Q: What chemical problem does this site pose for a binder?

A: It mixes grease with charge. The target, isoleucyl-tRNA synthetase from Gammaproteobacteria, shows W6, L9, L10, F58, V59 and L61, which favor nonpolar partners. Around them sit charged residues, R13, R24, E34, E55 and R57, which need polar or oppositely charged ones. A binder has to cover the first group without leaving the second badly matched.

Q: Here are the two chains, each numbered sequentially from its first residue. The target comes first, and it may be one domain of the enzyme.

Target: MNDDFWDELLKVRGEVNKVIEQARADKKVGGSLEAAVTLYADADLAAKLNALGDELRFVLLTSGANVADYASASADAQQSELLKGLKVALE

The binder is a nanobody, a single antibody domain that binds mainly through three loops, CDR1 to CDR3.

Starting binder: QVQLQESGGGLVQPGGSLRLSCAASGSISILDIIGWYRQAPGKQRELVAAIQSDGSLDYADSVKGRFTISRDNAKNTVYLQMNSLKPEDTAVYYCTAFRFEGLRFYWGQGTQVTVSS

Predicted complex (target, then binder):
């Protein structure tokens, strides 16, 4: 199995958790299972995340998880410091 | 290789309780996330509770305060205690697990919970 992707996936989860924690501090959500996220990812990362299908939200422990092209990211999406080809937005 | 088997479903009156069990054929200590999904007819699957290997717990708001997830590593079993059951809790409940090593997902076969007067 590709150990590089599961390390990458742990980083993605960490970045999603940062965004959700900020939203909880701002009282926009009650908890992670009430939050849905969009992951704006470069082509390589997006392909790997899409291979997880509907199960991605289980890994992230969110109510939903959508993957979109990195270049399409909204202004509100937060740039990941660990994964340059990733921005995260709450839906 | 881990296989998951749910038990404990059934018919219960509103306000009643059920305890679901998810027995694993292998060690549950290798699973990073274990949780319970439910799916009612005509609805999408909803993750209602999860427990991580570090003990972190997550619940959907719809069940918070009524459902409790727990694990017993010695028995290789995860439990979902469901109290104050409502008709809207009627669904097939699936035990689900994920292991980061190998990117492995595991699903049980489902157990029916019906809350009806």
């Amino acid at each position: 199995m590709n150990d590089d992707f599961w390390d990458e996936l742990l980083k993605v989860r960490g970045e999603v958790n940062k965004v959700i924690e900020q939203a909880r501090a701002d009282k926009k959500v009650g908890g992670s299972l009430e939050a849905a996220v969009t992951l704006y990812a470069d082509a390589d990362l997006a392909a790997k995340l899409n291979a997880l299908g509907d199960e991605l939200r289980f890994v992230l422990l969110t109510s939903g998880a959508n993957v979109a092209d990195y270049a399409s990211a909204s202004a509100d999406a937060q740039q990941s410091e660990l994964l340059k080809g990733l921005k995260v937005a709450l839906e | 290789q881990v296989q998951l088997q749910e038990s404990g479903g059934g018919l219960v009156q509103p306000g009643g309780s059920l305890r679901l069990s998810c027995a694993a054929s292998g060690s549950i200590s290798i699973l990073d996330i274990i949780g319970w999904y439910r799916q009612a007819p005509g609805k999408q699957r909803e993750l209602v509770a999860a427990i991580q290997s570090d003990g972190s717990l997550d619940y959907a708001d719809s069940v918070k305060g009524r459902f409790t997830i727990s694990r017993d590593n010695a028995k290789n079993t995860v439990y979902l205690q469901m109290n104050s059951l409502k008709p809207e809790d009627t669904a097939v409940y699936y035990c689900t697990a994920f292991r980061f090593e190998g990117l492995r997902f595991y699903w049980g076969q489902g157990t029916q919970v019906t809350v009806s007067s």

A: Nothing here has been measured: the poses, the contacts and the effects of mutations all come from a structure prediction model. In the starting pose, the binder's CDR3 phenylalanines F98, F100 and F105 cover much of the greasy surface, I33 in CDR1 helps at F58 and V59, and Q52 and D58 in CDR2 make polar contacts with R13 and S32.

Q: The first step changes two CDR3 residues, A97W and F105R. Would the binder bind better or worse after them?

A: Much worse, by prediction, so the starting design remains the running best. A97 only grazes the target's F58, while F105 packs against L52, E55, F58 and V59. The mutant has no reliably predicted pose, so its new contacts are unknown. One likely problem is that R105 puts a charge where a greasy ring had been, though A97W could also contribute.

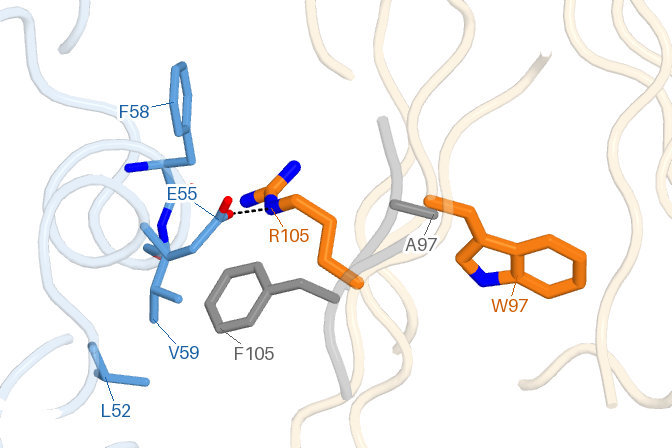
Close-up of A97W and F105R near the target's L52, E55, F58 and V59, with the old side chains gray, the new ones orange and the target's residues blue. Each close-up shows one of several predicted models, with close polar atoms joined by dashes; some don't hold up in repeat predictions, and the text doesn't count them.

Q: Next come I33V and G35A in CDR1, Y59R in CDR2 and F105L in CDR3, all on the starting design. How is binding affected?

A: Negatively, and by a large predicted margin; the starting design stands. I33 packs on F58 and V59, F105 covers its four-residue patch, and G35 and Y59 sit at the edge, near F58 and L33. Again the model cannot settle on a pose. I33V and F105L both shrink nonpolar side chains, which may cost packing, but four mutations together leave the blame unassigned.

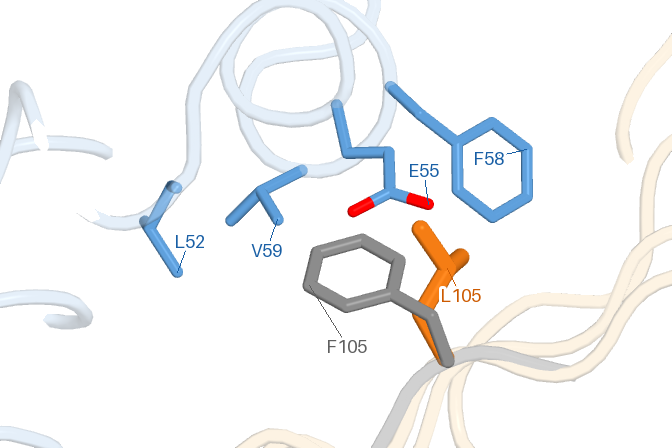
Close-up of F105L, laid onto the earlier design's pose, near the target's L52, E55, F58 and V59.

Q: The third step pairs I34Y in CDR1 with Y59T in CDR2. Rate it: helps, hurts, or neutral?

A: Hurts, according to the prediction, though less drastically. Neither is carried forward. Position 34 still only brushes the target's F58, and position 59 still only brushes L33. The one listed loss is elsewhere: the backbone of the binder's D61 no longer hydrogen-bonds to E34. The contacts at the mutated positions don't explain the drop.

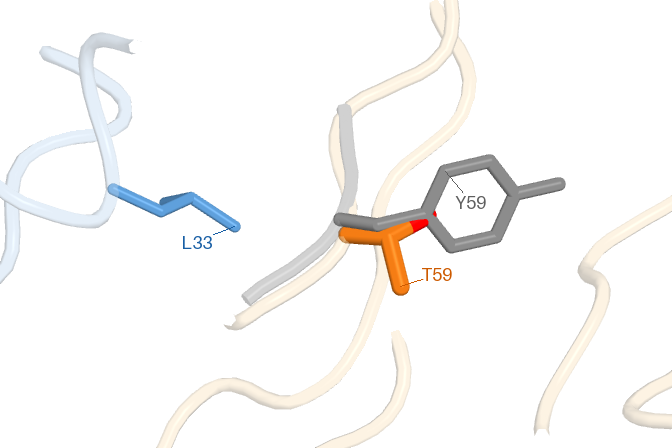
Close-up of Y59T beside the target's L33.

Q: Should I prioritize I34T in CDR1 with E101P in CDR3 when choosing which binders to make?

A: No, deprioritize the pair; predicted binding falls steeply, and the starting design is kept. I34 lies lightly against F58, and E101 packs on W6. No trustworthy pose emerges for the mutant, so what replaces those contacts is unknown. T34 is more polar than isoleucine, which may suit this greasy neighborhood less, but E101P is an equally open suspect.

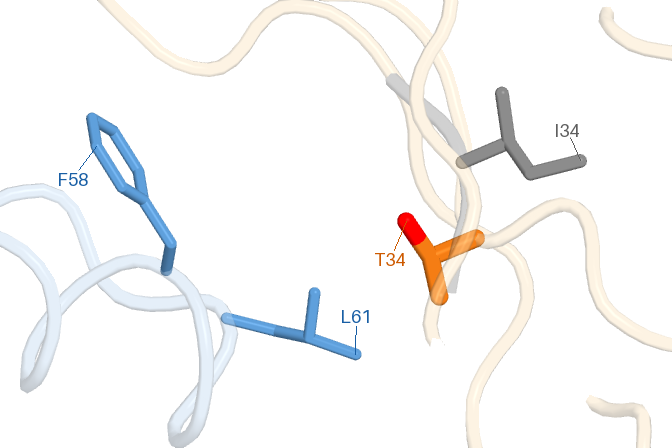
Close-up of I34T near the target's F58 and L61.

Q: Now E101P returns with I34L, D58E in CDR2 and F98L in CDR3. Would the binder bind better or worse?

A: Neither; it is predicted to be about the same, and the running best doesn't change. D58 hydrogen-bonds to S32 and packs on L33. E58 keeps both and adds a salt bridge to R24, as expected of an acid near a base. L98 still packs on F58 and V59, and P101 still packs on W6, while L34 loses its light touch. Elsewhere, I33 gives up V59, F100 gives up L9 and D61 loses its backbone bond to E34, while L47 gains L61 and L103 gains L9. These gains and losses may offset one another. E101P, at least, is tolerated in this company.

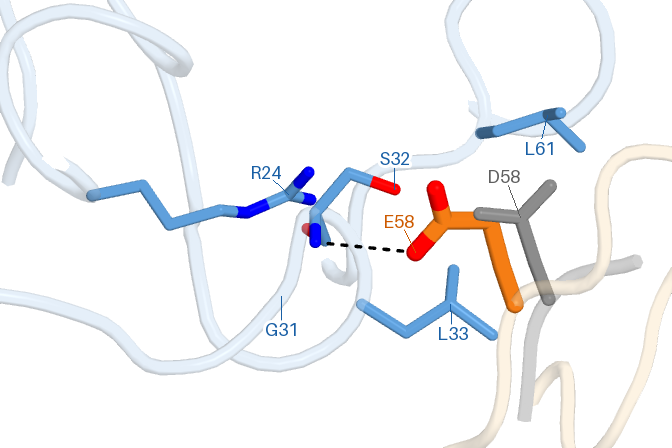
Close-up of D58E near the target's R24, G31, S32, L33 and L61.

Q: The next step on the starting design is I33M and I34V in CDR1, Q52W in CDR2 and F100G in CDR3. How is binding affected?

A: Negatively, with a large predicted loss, and none of the four is kept. F100 packs on W6, L9, L10, R13 and V59, so it spans much of the site; Q52 hydrogen-bonds to R13 and packs on L61. The mutant's pose is too uncertain to read. G100 has no side chain to cover that surface, and W52 lacks glutamine's amide, so either could plausibly hurt.

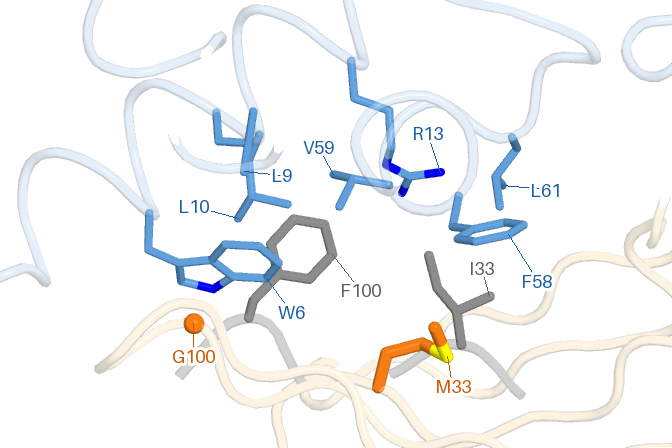
Close-up of I33M and F100G near the target's W6, L9, L10, R13, F58, V59 and L61.

Q: F98Y and G102Y are both in CDR3. Rate them: helps, hurts, or neutral?

A: Hurts, and badly, in the model's estimate; the starting design is still the one to beat. F98 packs on F58 and V59, whereas G102 makes no steady contact. The new pose is not dependable. Y98 brings a polar hydroxyl to a greasy contact, and Y102 puts a bulky ring where there was no side chain. Either may be unwelcome, and the step can't separate them.

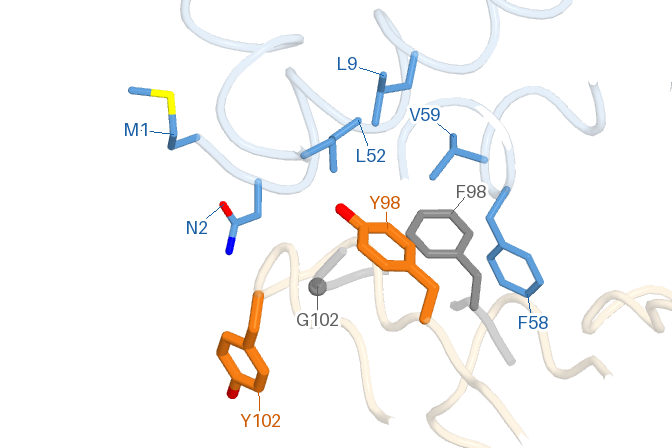
Close-up of F98Y and G102Y near the target's M1, N2, L9, L52, F58 and V59.

Q: Should I prioritize D58S in CDR2 with F100D in CDR3?

A: No, deprioritize it; binding is predicted to fall, and the starting design holds. S58 keeps the packing on L33 but loses the hydrogen bond to S32. D100 hydrogen-bonds to W6 and still packs on it, yet gives up L9, L10, R13 and V59. F98 picks up W6 as E101 lets it go. A small charged side chain is probably a poor substitute for a large ring here, though D58S may share the cost.

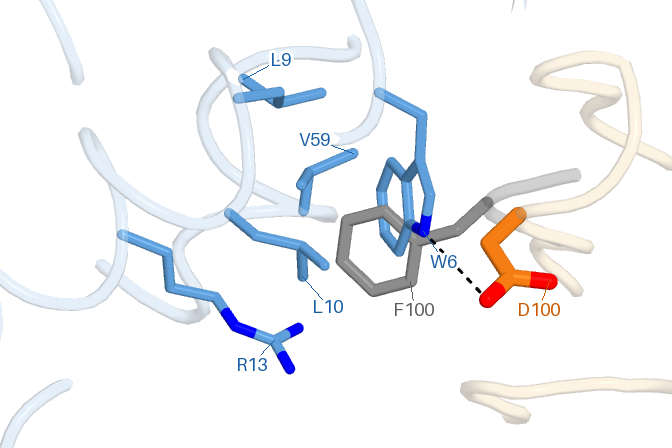
Close-up of F100D near the target's W6, L9, L10, R13 and V59.

Q: Next, Q52E in CDR2 and F98V in CDR3. Would the binder bind better or worse?

A: Better, by prediction, so E52 and V98 both carry forward in a new running best. Q52's hydrogen bond to R13 becomes a salt bridge from E52, with packing on L61 retained. V98 keeps F58 but drops V59. F100 loses L9 and V59, while L103 gains L9. D61's backbone bond to E34 disappears here too, so losing it need not be ruinous. Opposite charges at R13 offer a likely reason for the gain, but F98V came along and can't be ruled in or out.

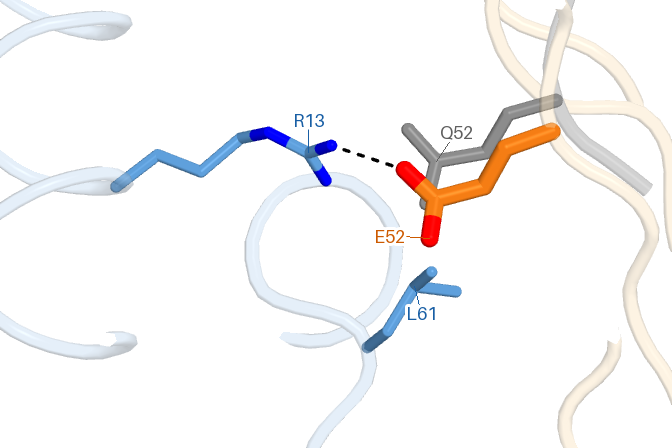
Close-up of Q52E near the target's R13 and L61.

Q: On that new background, CDR1 takes I33F and G35F. How is binding affected?

A: Negatively, with a large predicted drop; I33 and G35 stay. F33 keeps I33's contacts with F58, V59 and L61, and F35 now packs firmly on F58. R45 also gains F58, A50 gains L61 and D58 gains G31. But Y37, T96 and V98 all lose F58. Two added rings may crowd that area, so more contact by the mutated residues isn't necessarily a better interface.

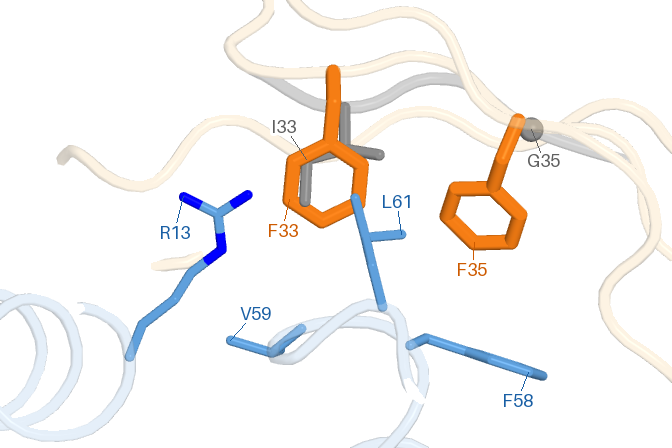
Close-up of I33F and G35F near the target's R13, F58, V59 and L61.

Q: Y59V in CDR2 and T96Y in CDR3: helps, hurts, or neutral?

A: Hurts, by a wide predicted margin, and the running best is unchanged. V59 still just grazes L33, and Y96 still packs on F58 as T96 did. W107 gains F58, while I33, V98 and F105 lose it. The contacts shift around F58, but they don't show why the penalty is so large.

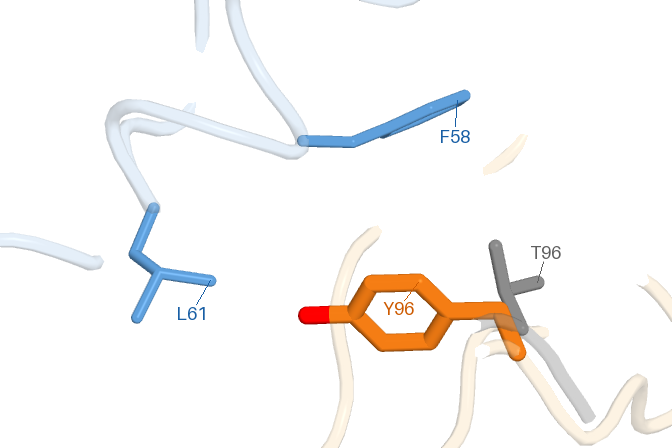
Close-up of T96Y near the target's F58 and L61.

Q: Should I prioritize I33H in CDR1 with F100L in CDR3?

A: No, deprioritize it; predicted binding drops heavily, and neither is adopted. I33 packs on F58, V59 and L61, and F100 now packs on L10 and R13. The model gives no firm pose for the mutant. H33 is more polar than isoleucine, a doubtful match for three nonpolar neighbors, while L100 gives up an aromatic ring. Their separate effects are unknown.

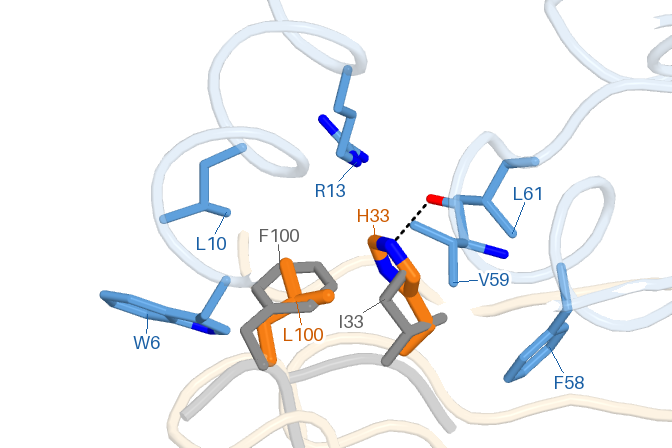
Close-up of I33H and F100L near the target's W6, L10, R13, F58, V59 and L61.

Q: Y59M in CDR2 and G102N in CDR3 follow. Would the binder bind better or worse?

A: Worse, apparently, by a clear predicted step, so Y59 and G102 remain. M59 lightly touches S32 as well as L33, while N102 loses G102's faint contact with W6. Away from both, the binder's K64 loses its salt bridge with E34. Losing that charge pairing may contribute, though the contacts don't show which mutation causes it.

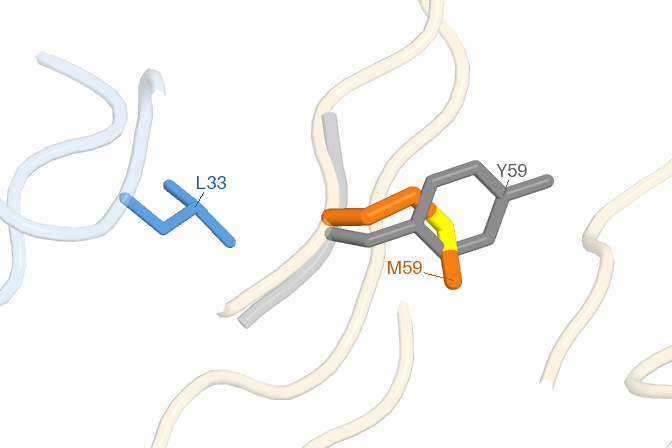
Close-up of Y59M beside the target's L33.

Q: Now S56R, L57I and D58E in CDR2 join T96F in CDR3. How is binding affected?

A: Positively, in the prediction, and all four join E52 and V98 in the running best. E58 gains a salt bridge with R24, hydrogen-bonds to the backbone of S32, and packs on G31, S32 and L33. F96 keeps T96's contact with F58. R56 sits near R13, a like charge and so no obvious asset, and I57, like L57, has no steady contact. R45 gains F58, L47 gains R57 and A50 gains L61. I33, V98 and F105 lose F58, the same losses seen with T96Y, so those alone can't account for that failure. The R24 pairing is a plausible source of the gain, but D58E was only neutral in its earlier company, and no mutation here is isolated.

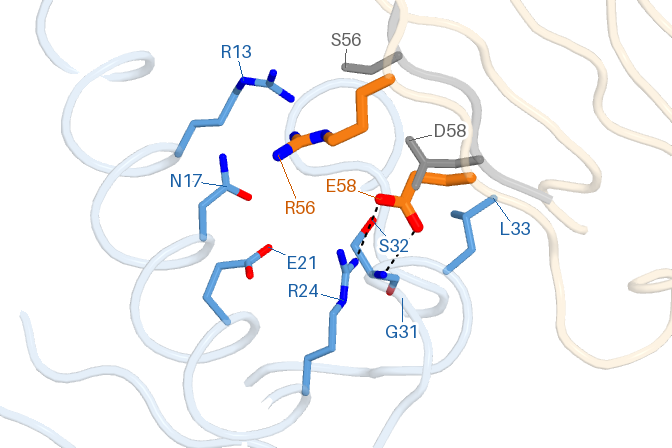
Close-up of S56R and D58E near the target's R13, N17, E21, R24, G31, S32 and L33.

Q: With those in place, rate I33V in CDR1 plus F105I in CDR3: helps, hurts, or neutral?

A: Hurts, by prediction, and both are dropped. I33 packs on V59 and L61, but V33 keeps only L61. F105 packs on L52, E55 and V59, but I105 keeps only E55. E58 also loses G31. Smaller side chains probably cover less of the greasy surface, though the two losses can't be weighed separately.

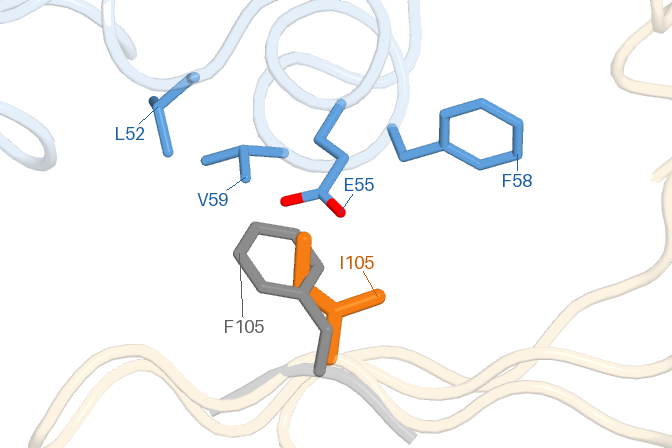
Close-up of F105I near the target's L52, E55, F58 and V59.

Q: Should I prioritize I33Y in CDR1, A50I and Y59F in CDR2, and F100L in CDR3?

A: No, deprioritize the set; binding is predicted to fall greatly, and the running best stays put. On paper much improves: Y33 keeps V59 and L61 and adds hydrogen bonds to R13 and the backbone of V59, I50 adds L33 to L61, and L100 keeps L10 and R13. R56 gains a salt bridge with E21, and E101 packs on W6. F59 still only grazes L33. Against that, L47 loses R57, L103 loses F5 and F105 loses L52. This tally doesn't explain so large a drop.

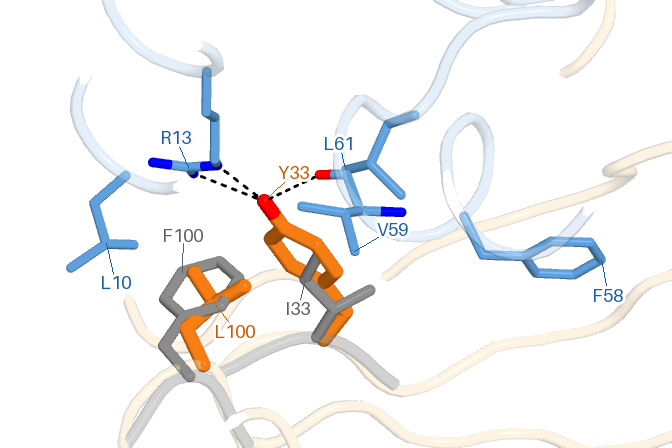
Close-up of I33Y and F100L near the target's L10, R13, F58, V59 and L61.

Q: Which design finishes on top, and how does it differ from the start?

A: The one carrying Q52E, S56R, L57I, D58E, T96F and F98V. It is predicted to bind far better than the starting design, with a confidently modelled interface.

Final binder: QVQLQESGGGLVQPGGSLRLSCAASGSISILDIIGWYRQAPGKQRELVAAIESDGRIEYADSVKGRFTISRDNAKNTVYLQMNSLKPEDTAVYYCFAVRFEGLRFYWGQGTQVTVSS

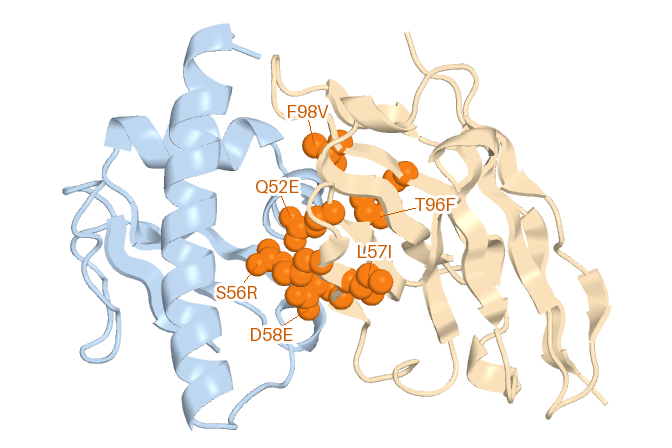
The whole final complex, with the target pale blue, the binder pale orange and the side chains that differ from the start as orange spheres.

Q: So what does this target want from a binder?

A: The predictions favor a nonpolar core with acids placed against the target's arginines. In CDR3, F100 covers L10 and R13, and F105 covers L52, E55 and V59. Every replacement tried at either position, whether smaller, polar or charged, came in a losing step, so keeping both rings is the safer choice. I33 in CDR1 likewise never gave way to a better residue, but its replacements always had company.

In CDR2, glutamate is favored at 52, facing R13, and at 58, facing R24. The support for 58 is more tentative, since D58E was neutral in one set and part of a gain in another. At 96, phenylalanine sits in a winning set and tyrosine in a losing one; at 98, valine won, leucine was neutral and tyrosine lost. That leans toward nonpolar side chains facing F58, without proving it for either position.

The framework matters too: in the final pose R45 pairs with D54, K64 pairs with E34, and L47 packs on L33, R57 and F58. What the predictions advise against is putting charge in place of the CDR3 rings, adding bulk at G35 or G102, or replacing Y59, which lost in every combination tried despite its slight contact. And don't judge a mutation by its new contacts alone, because some losing steps gained plenty.